# Shaping a minibinder for a Nudix hydrolase domain

Our target is a Nudix hydrolase domain-containing protein from Melissococcus plutonius. The site combines a helical patch, a neighbouring strand and surrounding loops.

Target sequence: MINKVAALILKDSHLLVVKKKKNKTHFILPGGKIEIGELPKEALIRELLEEVSLSIQEDKLNYLLDFTVKSQFSEDRLNTTLYYLNSEVDYDGVCPDNEIDSLKWINVNHYNASELDSGILCYGIPEAKKILGEKENESR

Our starting binder, a 74-residue helical protein: SREIVENFQRQIDDAIENGDEFDAFKTLLQLKQAVVETGDKDLFPRLSELLLEAEERVYDNFGDGEEVLARLNQ

Computed backbone of the complex, before any changes:
């Protein structure tokens, strides 16, 4: 089992996605592999700092779900733990760093599906819309 | 319904068996669009699981499809 973490980072109706230098074809959610000795939230805090220069505290991460993909090259499965980043975080300093080629804030209501990873399409955007719908109801 | 999922699965299987990179990536884009457009609560999980698996298989067989995807997006 290969274990990864990913962040759902929302600013209004826009979701932060990144494109890695080693794979410039598709945008993915910010995140990466959980290293030996790391807890999932620790790994995500490290990855956000390394990838998008975002420094956050553990209490800003809210568990959403896990999803698993079977790898054809091995018997190993790929599991991703997805967290929502609390909207009270300041995103003004977000920029690509380390292994990241570029980043993009995509509109969850108007985007080009062909450039997005299946994890974004199957989980990222649906969860973002669910969260945004909940916020709309609460702000009344 | 299940016919839509079975049809996409067959198209991906055929493209991989035939070594047809263009058809494989074309089918992946169609599957991405199907996932985005479906409002069926029962169909969405099935299409999503297929998309996740199919994308991995296509990448494993053909790589990232950079040139093919550029042609398809024109």
């Amino acid at each position: 089992m290969i274990n990864k973490v990913a962040a759902l980072i929302l600013k209004d109706s826009h979701l932060l996605v990144v494109k890695k230098k080693k794979n410039k074809t598709h945008f993915i959610l910010p995140g990466g592999k959980i290293e030996i000795g790391e807890l999932p939230k620790e790994a995500l805090i490290r990855e956000l700092l390394e990838e998008v220069s975002l420094s956050i505290q553990e209490d800003k991460l809210n568990y959403l779900l896990d999803f698993t993909v079977k790898s054809q090259f091995s018997e190993d499965r790929l599991n991703t733990t997805l967290y929502y980043l609390n909207s009270e975080v300041d995103y003004d300093g977000v920029c690509p760093d380390n292994e990241i080629d570029s980043l993009k804030w995509i509109n969850v209501n108007h985007y080009n599906a062909s450039e997005l990873d299946s994890g974004i399409l199957c989980y990222g955007i649906p969860e973002a819309k669910k969260i945004l719908g909940e916020k709309e109801n609460e702000s009344r | 319904s299940r016919e839509i999922v079975e049809n996409f699965q067959r198209q991906i299987d055929d493209a991989i068996e035939n070594g047809d990179e263009f058809d494989a990536f074309k089918t992946l884009l169609q599957l991405k669009q199907a996932v985005v457009e479906t409002g069926d609560k029962d169909l969405f999980p099935r299409l999503s699981e297929l998309l996740l698996e199919a994308e991995e298989r296509v990448y494993d067989n053909f790589g990232d499809g950079e040139e093919v995807l550029a042609r398809l997006n024109q």

Every structure and binding verdict here is computed from a model, not measured. Each design mutates the baseline, the best binder so far, and all mutated positions are the binder's.

## The helical patch and its borders

Do L to F at position 29 and E to D at position 55 weaken binding? Yes, the predicted loss is large. F29, in helix 2, touches target S114 as leucine did. D55, in helix 3, keeps one hydrogen bond to target S118 but loses the one to its backbone, perhaps for lack of reach.

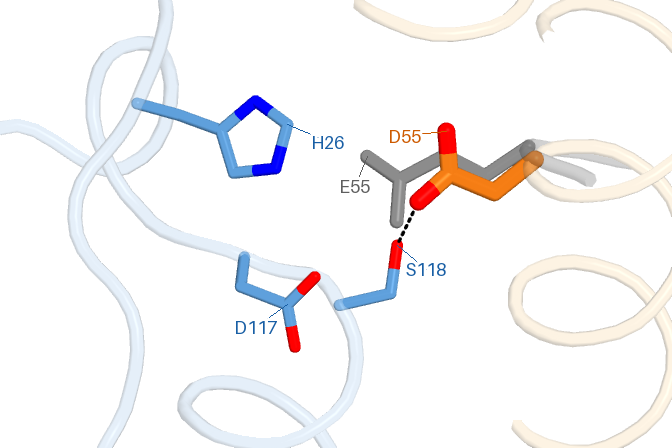
E to D at position 55 near target H26, D117 and S118, with the old side chain gray, the new orange and target residues blue. Here and below, any dashes link polar atoms that lie close in one sampled model; the discussion ignores those that don't recur across predictions.

Do D to E at position 14, K to S at position 41 and S to A at position 48 give the target a stronger partner? No, a far weaker one is predicted. Positions 14 and 41 have no steady contact before or after, and A48 still meets target C122. Binder Y59 stops resting on target H26, but the contacts explain little.

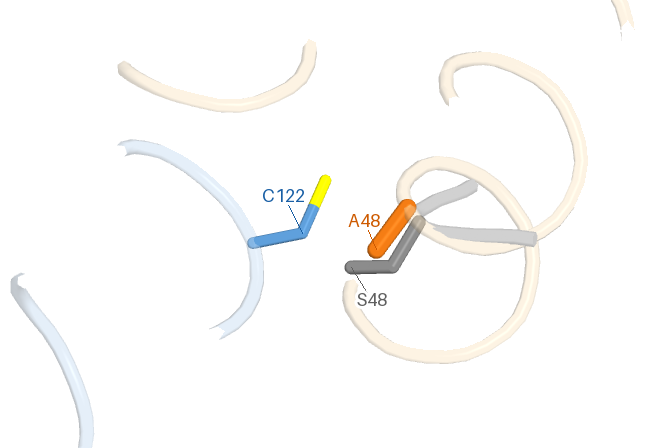
S to A at position 48 beside target C122.

Does binding get worse or better with L to N at position 51 and D to R at position 60? Much worse, the model says. Polar N51 keeps target C122 but gives up S118, and binder F44 loses C122. D60 lay against target Q72 and F73, whereas R60 only grazes S71. Both areas lose packing, so either mutation could be responsible.

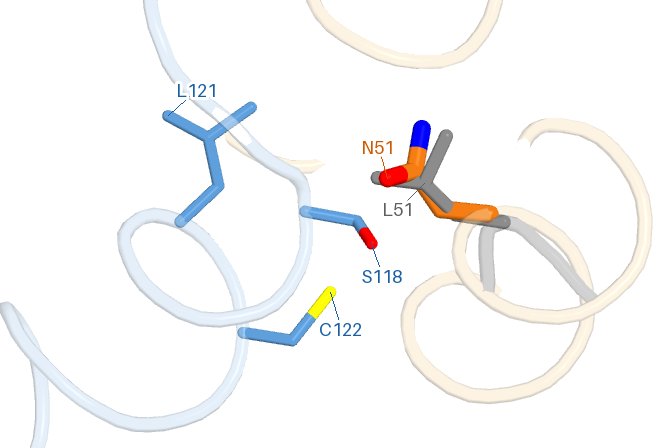
L to N at position 51 with target S118, L121 and C122.

True or false: L to F at position 29 with R to K at position 57 strengthens binding. False; predicted binding is far weaker. F29 still touches target S114, and K57 still touches target Q72. The contacts offer no explanation, though two losses sharing F29 cast suspicion on that bulky ring.

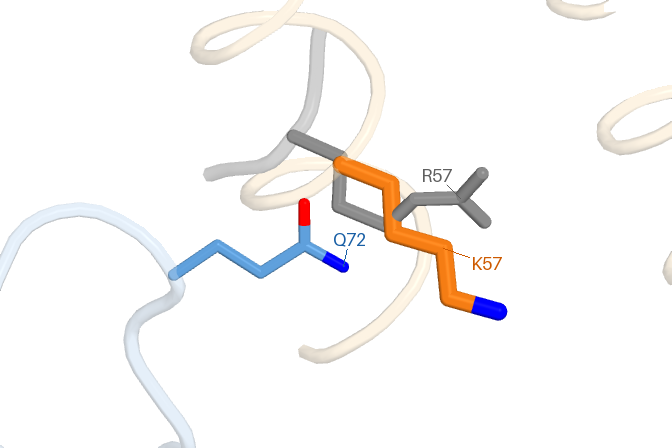
R to K at position 57 beside target Q72.

True or false: with L to Q at position 29, S to K at position 48 and L to Q at position 52, the binder holds less tightly. True, it is predicted to hold far less tightly, and it has no reliable placement. The original residues cover target S114, C122 and, through L52, V69, S118 and Y123 too. Polar and charged replacements probably suit this largely nonpolar surface poorly.

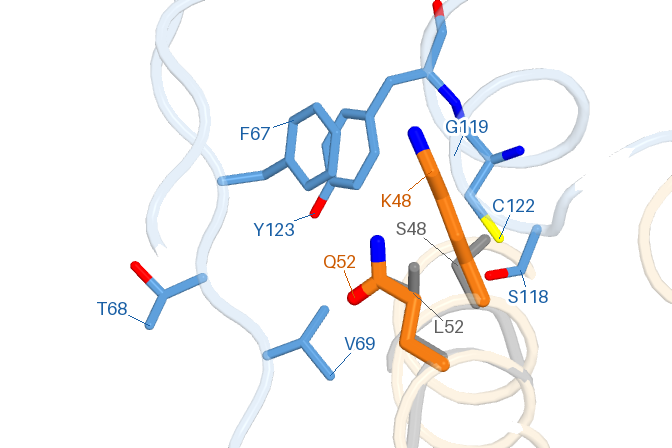
L to Q at position 52 and S to K at position 48, overlaid on the earlier pose near target V69, C122 and Y123.

How does a design with F to D at position 44 and L to H at position 51 compare with the baseline? Its predicted affinity falls far short, and its position is uncertain. F44 covered target C122 and P126, and L51 covered S118 and C122. A carboxylate and a polar ring plausibly spoil that hydrophobic cover.

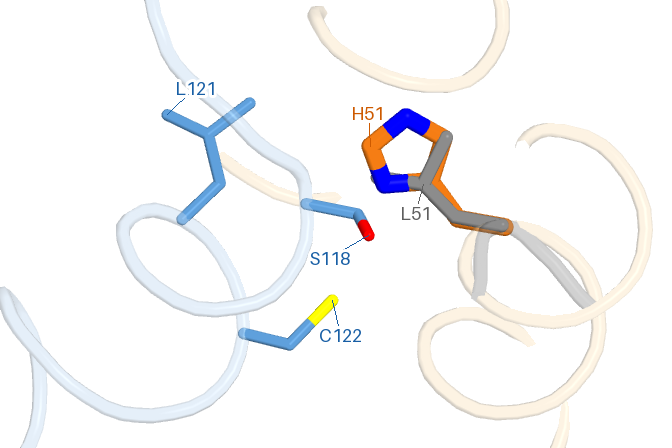
L to H at position 51, overlaid on the earlier pose by target S118, L121 and C122.

## The loops at the rim

Do S to P at position 48, D to E at position 60 and N to Q at position 73 weaken binding? Yes, greatly in the model, and the binder shifts. P48 keeps target C122 and gains a backbone hydrogen bond to S118. Position 60 trades target Q72 and F73 for a salt bridge to K33, while binder I16 and E21 move onto that loop. Q73 loses the hydrogen bond to target S114, and binder L29, K32 and F44 each lose a contact. Proline may distort helix 3.

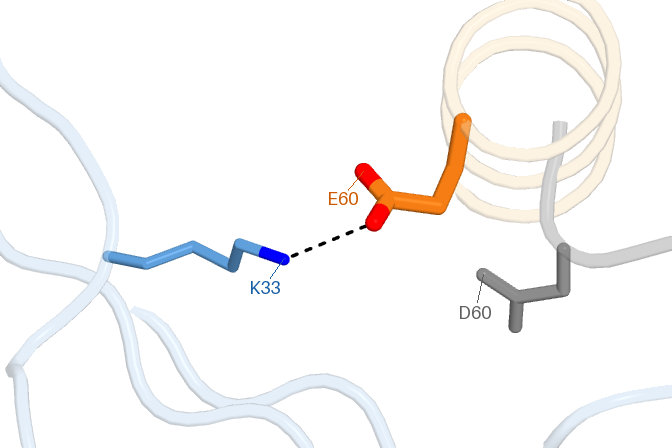
D to E at position 60 with target K33, the old binder overlaid on the new pose.

Do F to E at position 22, P to R at position 45 and Y to Q at position 59 make a stronger partner? Yes, a stronger one is predicted, and it becomes the baseline. Positions 22 and 45 make no steady contact in either form. Y59 lay against target H26 and hydrogen-bonded to it, while Q59 merely brushes it. The contacts do not explain the gain; removing a proline may steady helix 3, but no mutation is tested alone.

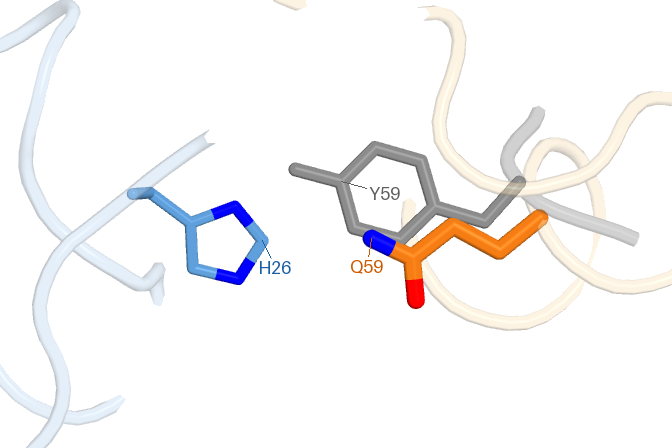
Y to Q at position 59 beside target H26.

## The helical patch and the strand

Is binding worse or better with K to L at position 32, F to L at position 44 and L to I at position 69? Most likely much worse, with no dependable model of the complex. K32 hydrogen-bonded to the backbone of target L116 and lay along L121; leucine's side chain cannot donate that bond. The other two mutations reshape side chains that met target C122 and T25, and may also contribute.

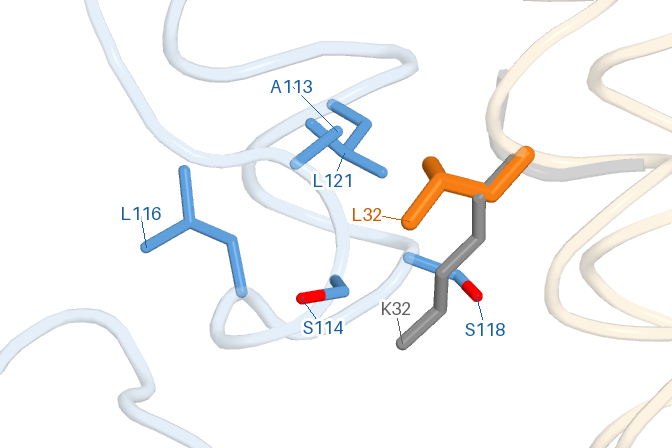
K to L at position 32, overlaid on the earlier pose near target S114, L116 and L121.

True or false: L to S at position 29, V to Y at position 35 and L to F at position 52 strengthen binding. False; the prediction is far weaker, and the binder finds no settled position. Serine offers target S114 less surface. V35 only skimmed target L121 and C122, while L52 nestled among V69, S118, C122 and Y123, so two aromatic rings may crowd the interface.

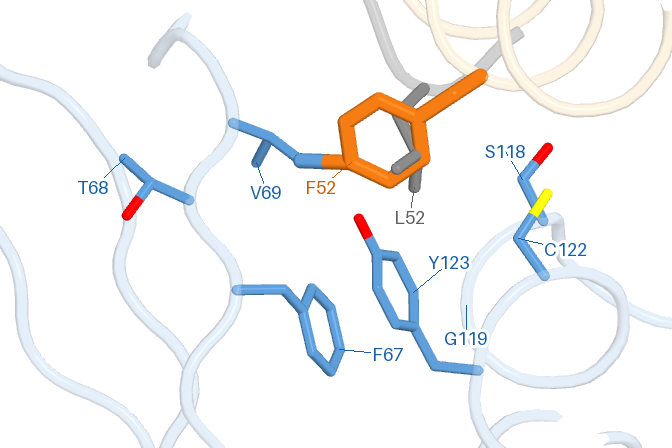
L to F at position 52 among target V69, S118, C122 and Y123.

True or false: S to A at position 48, L to P at position 52 and E to F at position 53 loosen the binder's hold. True, it is modelled as far looser. A48 keeps target C122, and F53 skims V69 and K70 as glutamate did, now also Q72. P52 keeps target S118 and C122 but loses V69 and Y123, and may kink the helix.

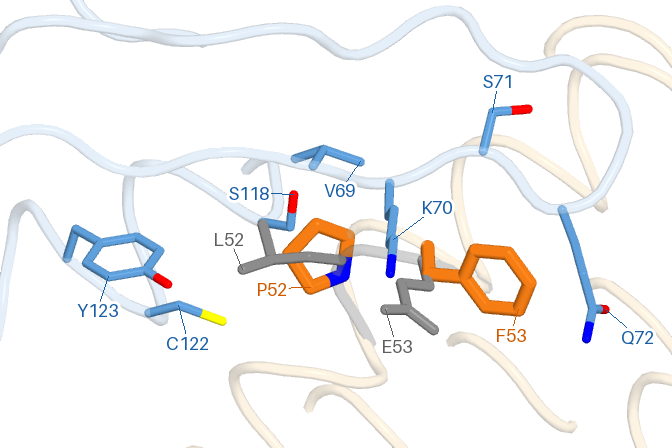
L to P at position 52 and E to F at position 53 near target V69, K70, C122 and Y123.

## The end of helix 3

How does a design with V to F at position 58 and D to E at position 60 compare? It outperforms the baseline in predicted affinity and replaces it. Position 58 has no steady contact either way, and D60 had none in the outgoing baseline. E60, one carbon longer, rests against target S71, Q72 and F73 and hydrogen-bonds to S71 and the Q72 backbone. Binder E55 also gains packing against target S118. Extra reach plausibly helps, although F58 may contribute, and E60 did not rescue the shifted design with P48.

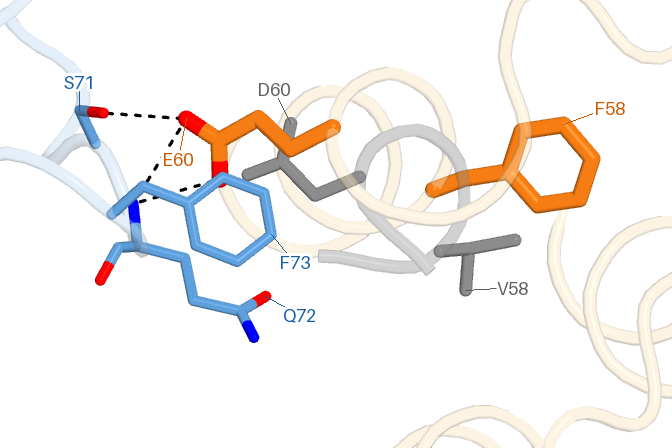
D to E at position 60 and V to F at position 58, with target S71, Q72 and F73.

## Along helix 3 and its neighbours

Do L to D at position 52, E to L at position 55 and R to Y at position 57 weaken binding? Yes, severely by prediction, leaving no trustworthy pose. Aspartate brings charge to where L52 met target F67, V69, S118, C122 and Y123. L55 removes a like charge near target D117 but forfeits the hydrogen bonds to S118, and tyrosine replaces the arginine beside Q72.

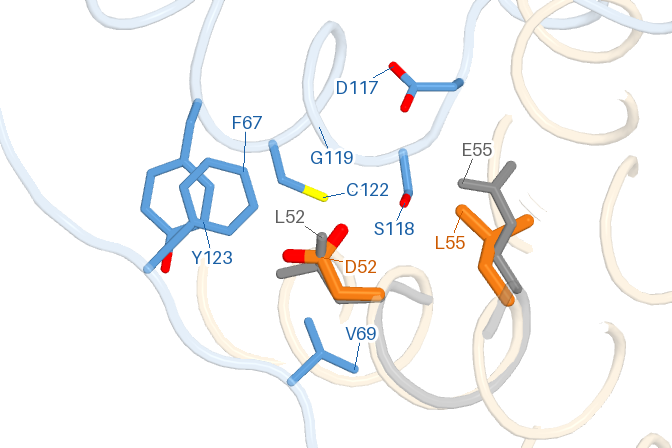
L to D at position 52 and E to L at position 55, overlaid on the earlier pose near target V69, D117, S118 and Y123.

Do S to A at position 48 and E to Q at position 56 give the target a stronger partner? No, the model expects a weaker one. A48 retains target C122, and Q56 retains V69 and L78. Binder D64 loses a backbone hydrogen bond to target T25, which may matter, though the link to either mutation is unclear.

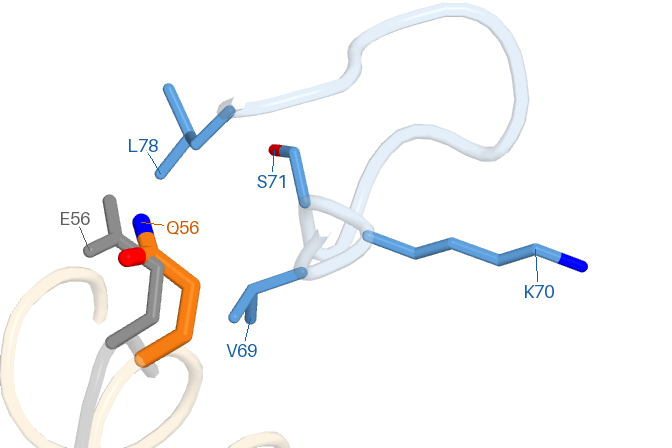
E to Q at position 56 with target V69, K70, S71 and L78.

Does binding get worse or better with L to R at position 52 and D to E at position 64? Much worse, by prediction, and the binder cannot be placed reliably. Arginine is probably too long and too charged for leucine's nonpolar niche. Loop residue D64 touched target N23 and T25, so lengthening it may matter too.

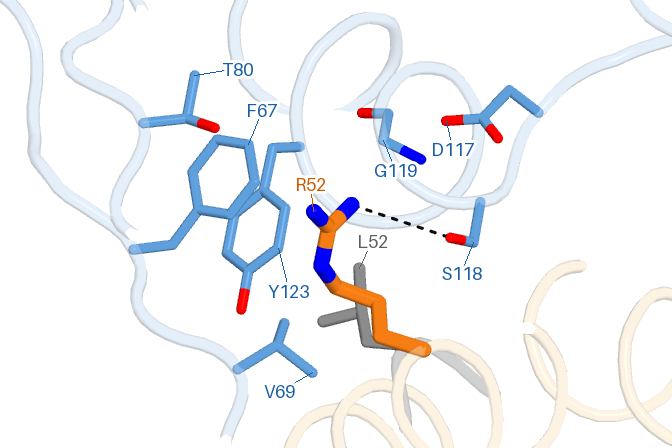
L to R at position 52 near target F67, V69, S118 and Y123.

True or false: L to S at position 29 with S to V at position 48 strengthens binding. False; computed binding is far weaker, with no clear pose. Serine may leave target S114 poorly covered, and branched valine may fit badly against C122 or strain the helix.

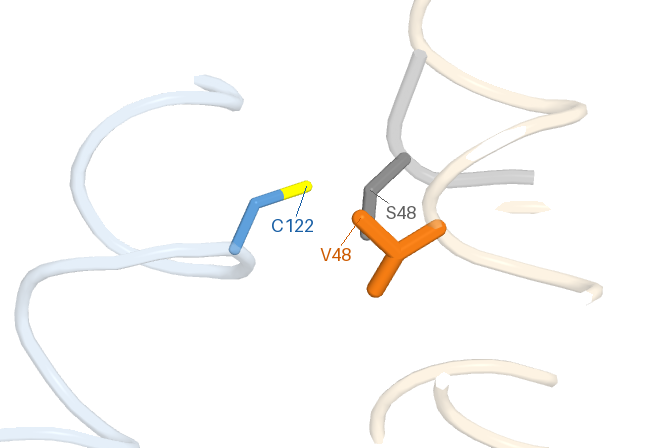
S to V at position 48 beside target C122.

## What this target wants

The best design overall carries binder E22, R45 and Q59 together with F58 and E60. It is predicted to bind better than the start, with a confidently modelled interface.

Final sequence: SREIVENFQRQIDDAIENGDEEDAFKTLLQLKQAVVETGDKDLFRRLSELLLEAEERFQENFGDGEEVLARLNQ

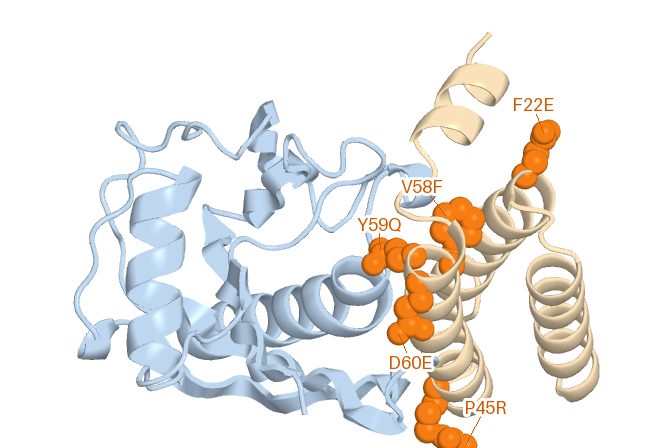
The final complex, with the target pale blue, the binder pale orange and side chains that differ from the start as orange spheres.

The predictions favor a hydrophobic centre on the binder: L52 between the target's strand and helix, F44 and L51 over target C122, a small serine at position 48, and L29 against target S114. Around it, they favor polar side chains with enough reach: binder K32 to the backbone of target L116, E55 to S118 despite nearby D117, and E60 to S71 and Q72. Binder E56, R57 and D64 complete the rim.

They disfavor charged, polar or aromatic replacements for those leucines, proline within helix 3, and losing the hydrogen bonds of K32 or E55. Because mutations always come in groups, each single-position preference remains an inference.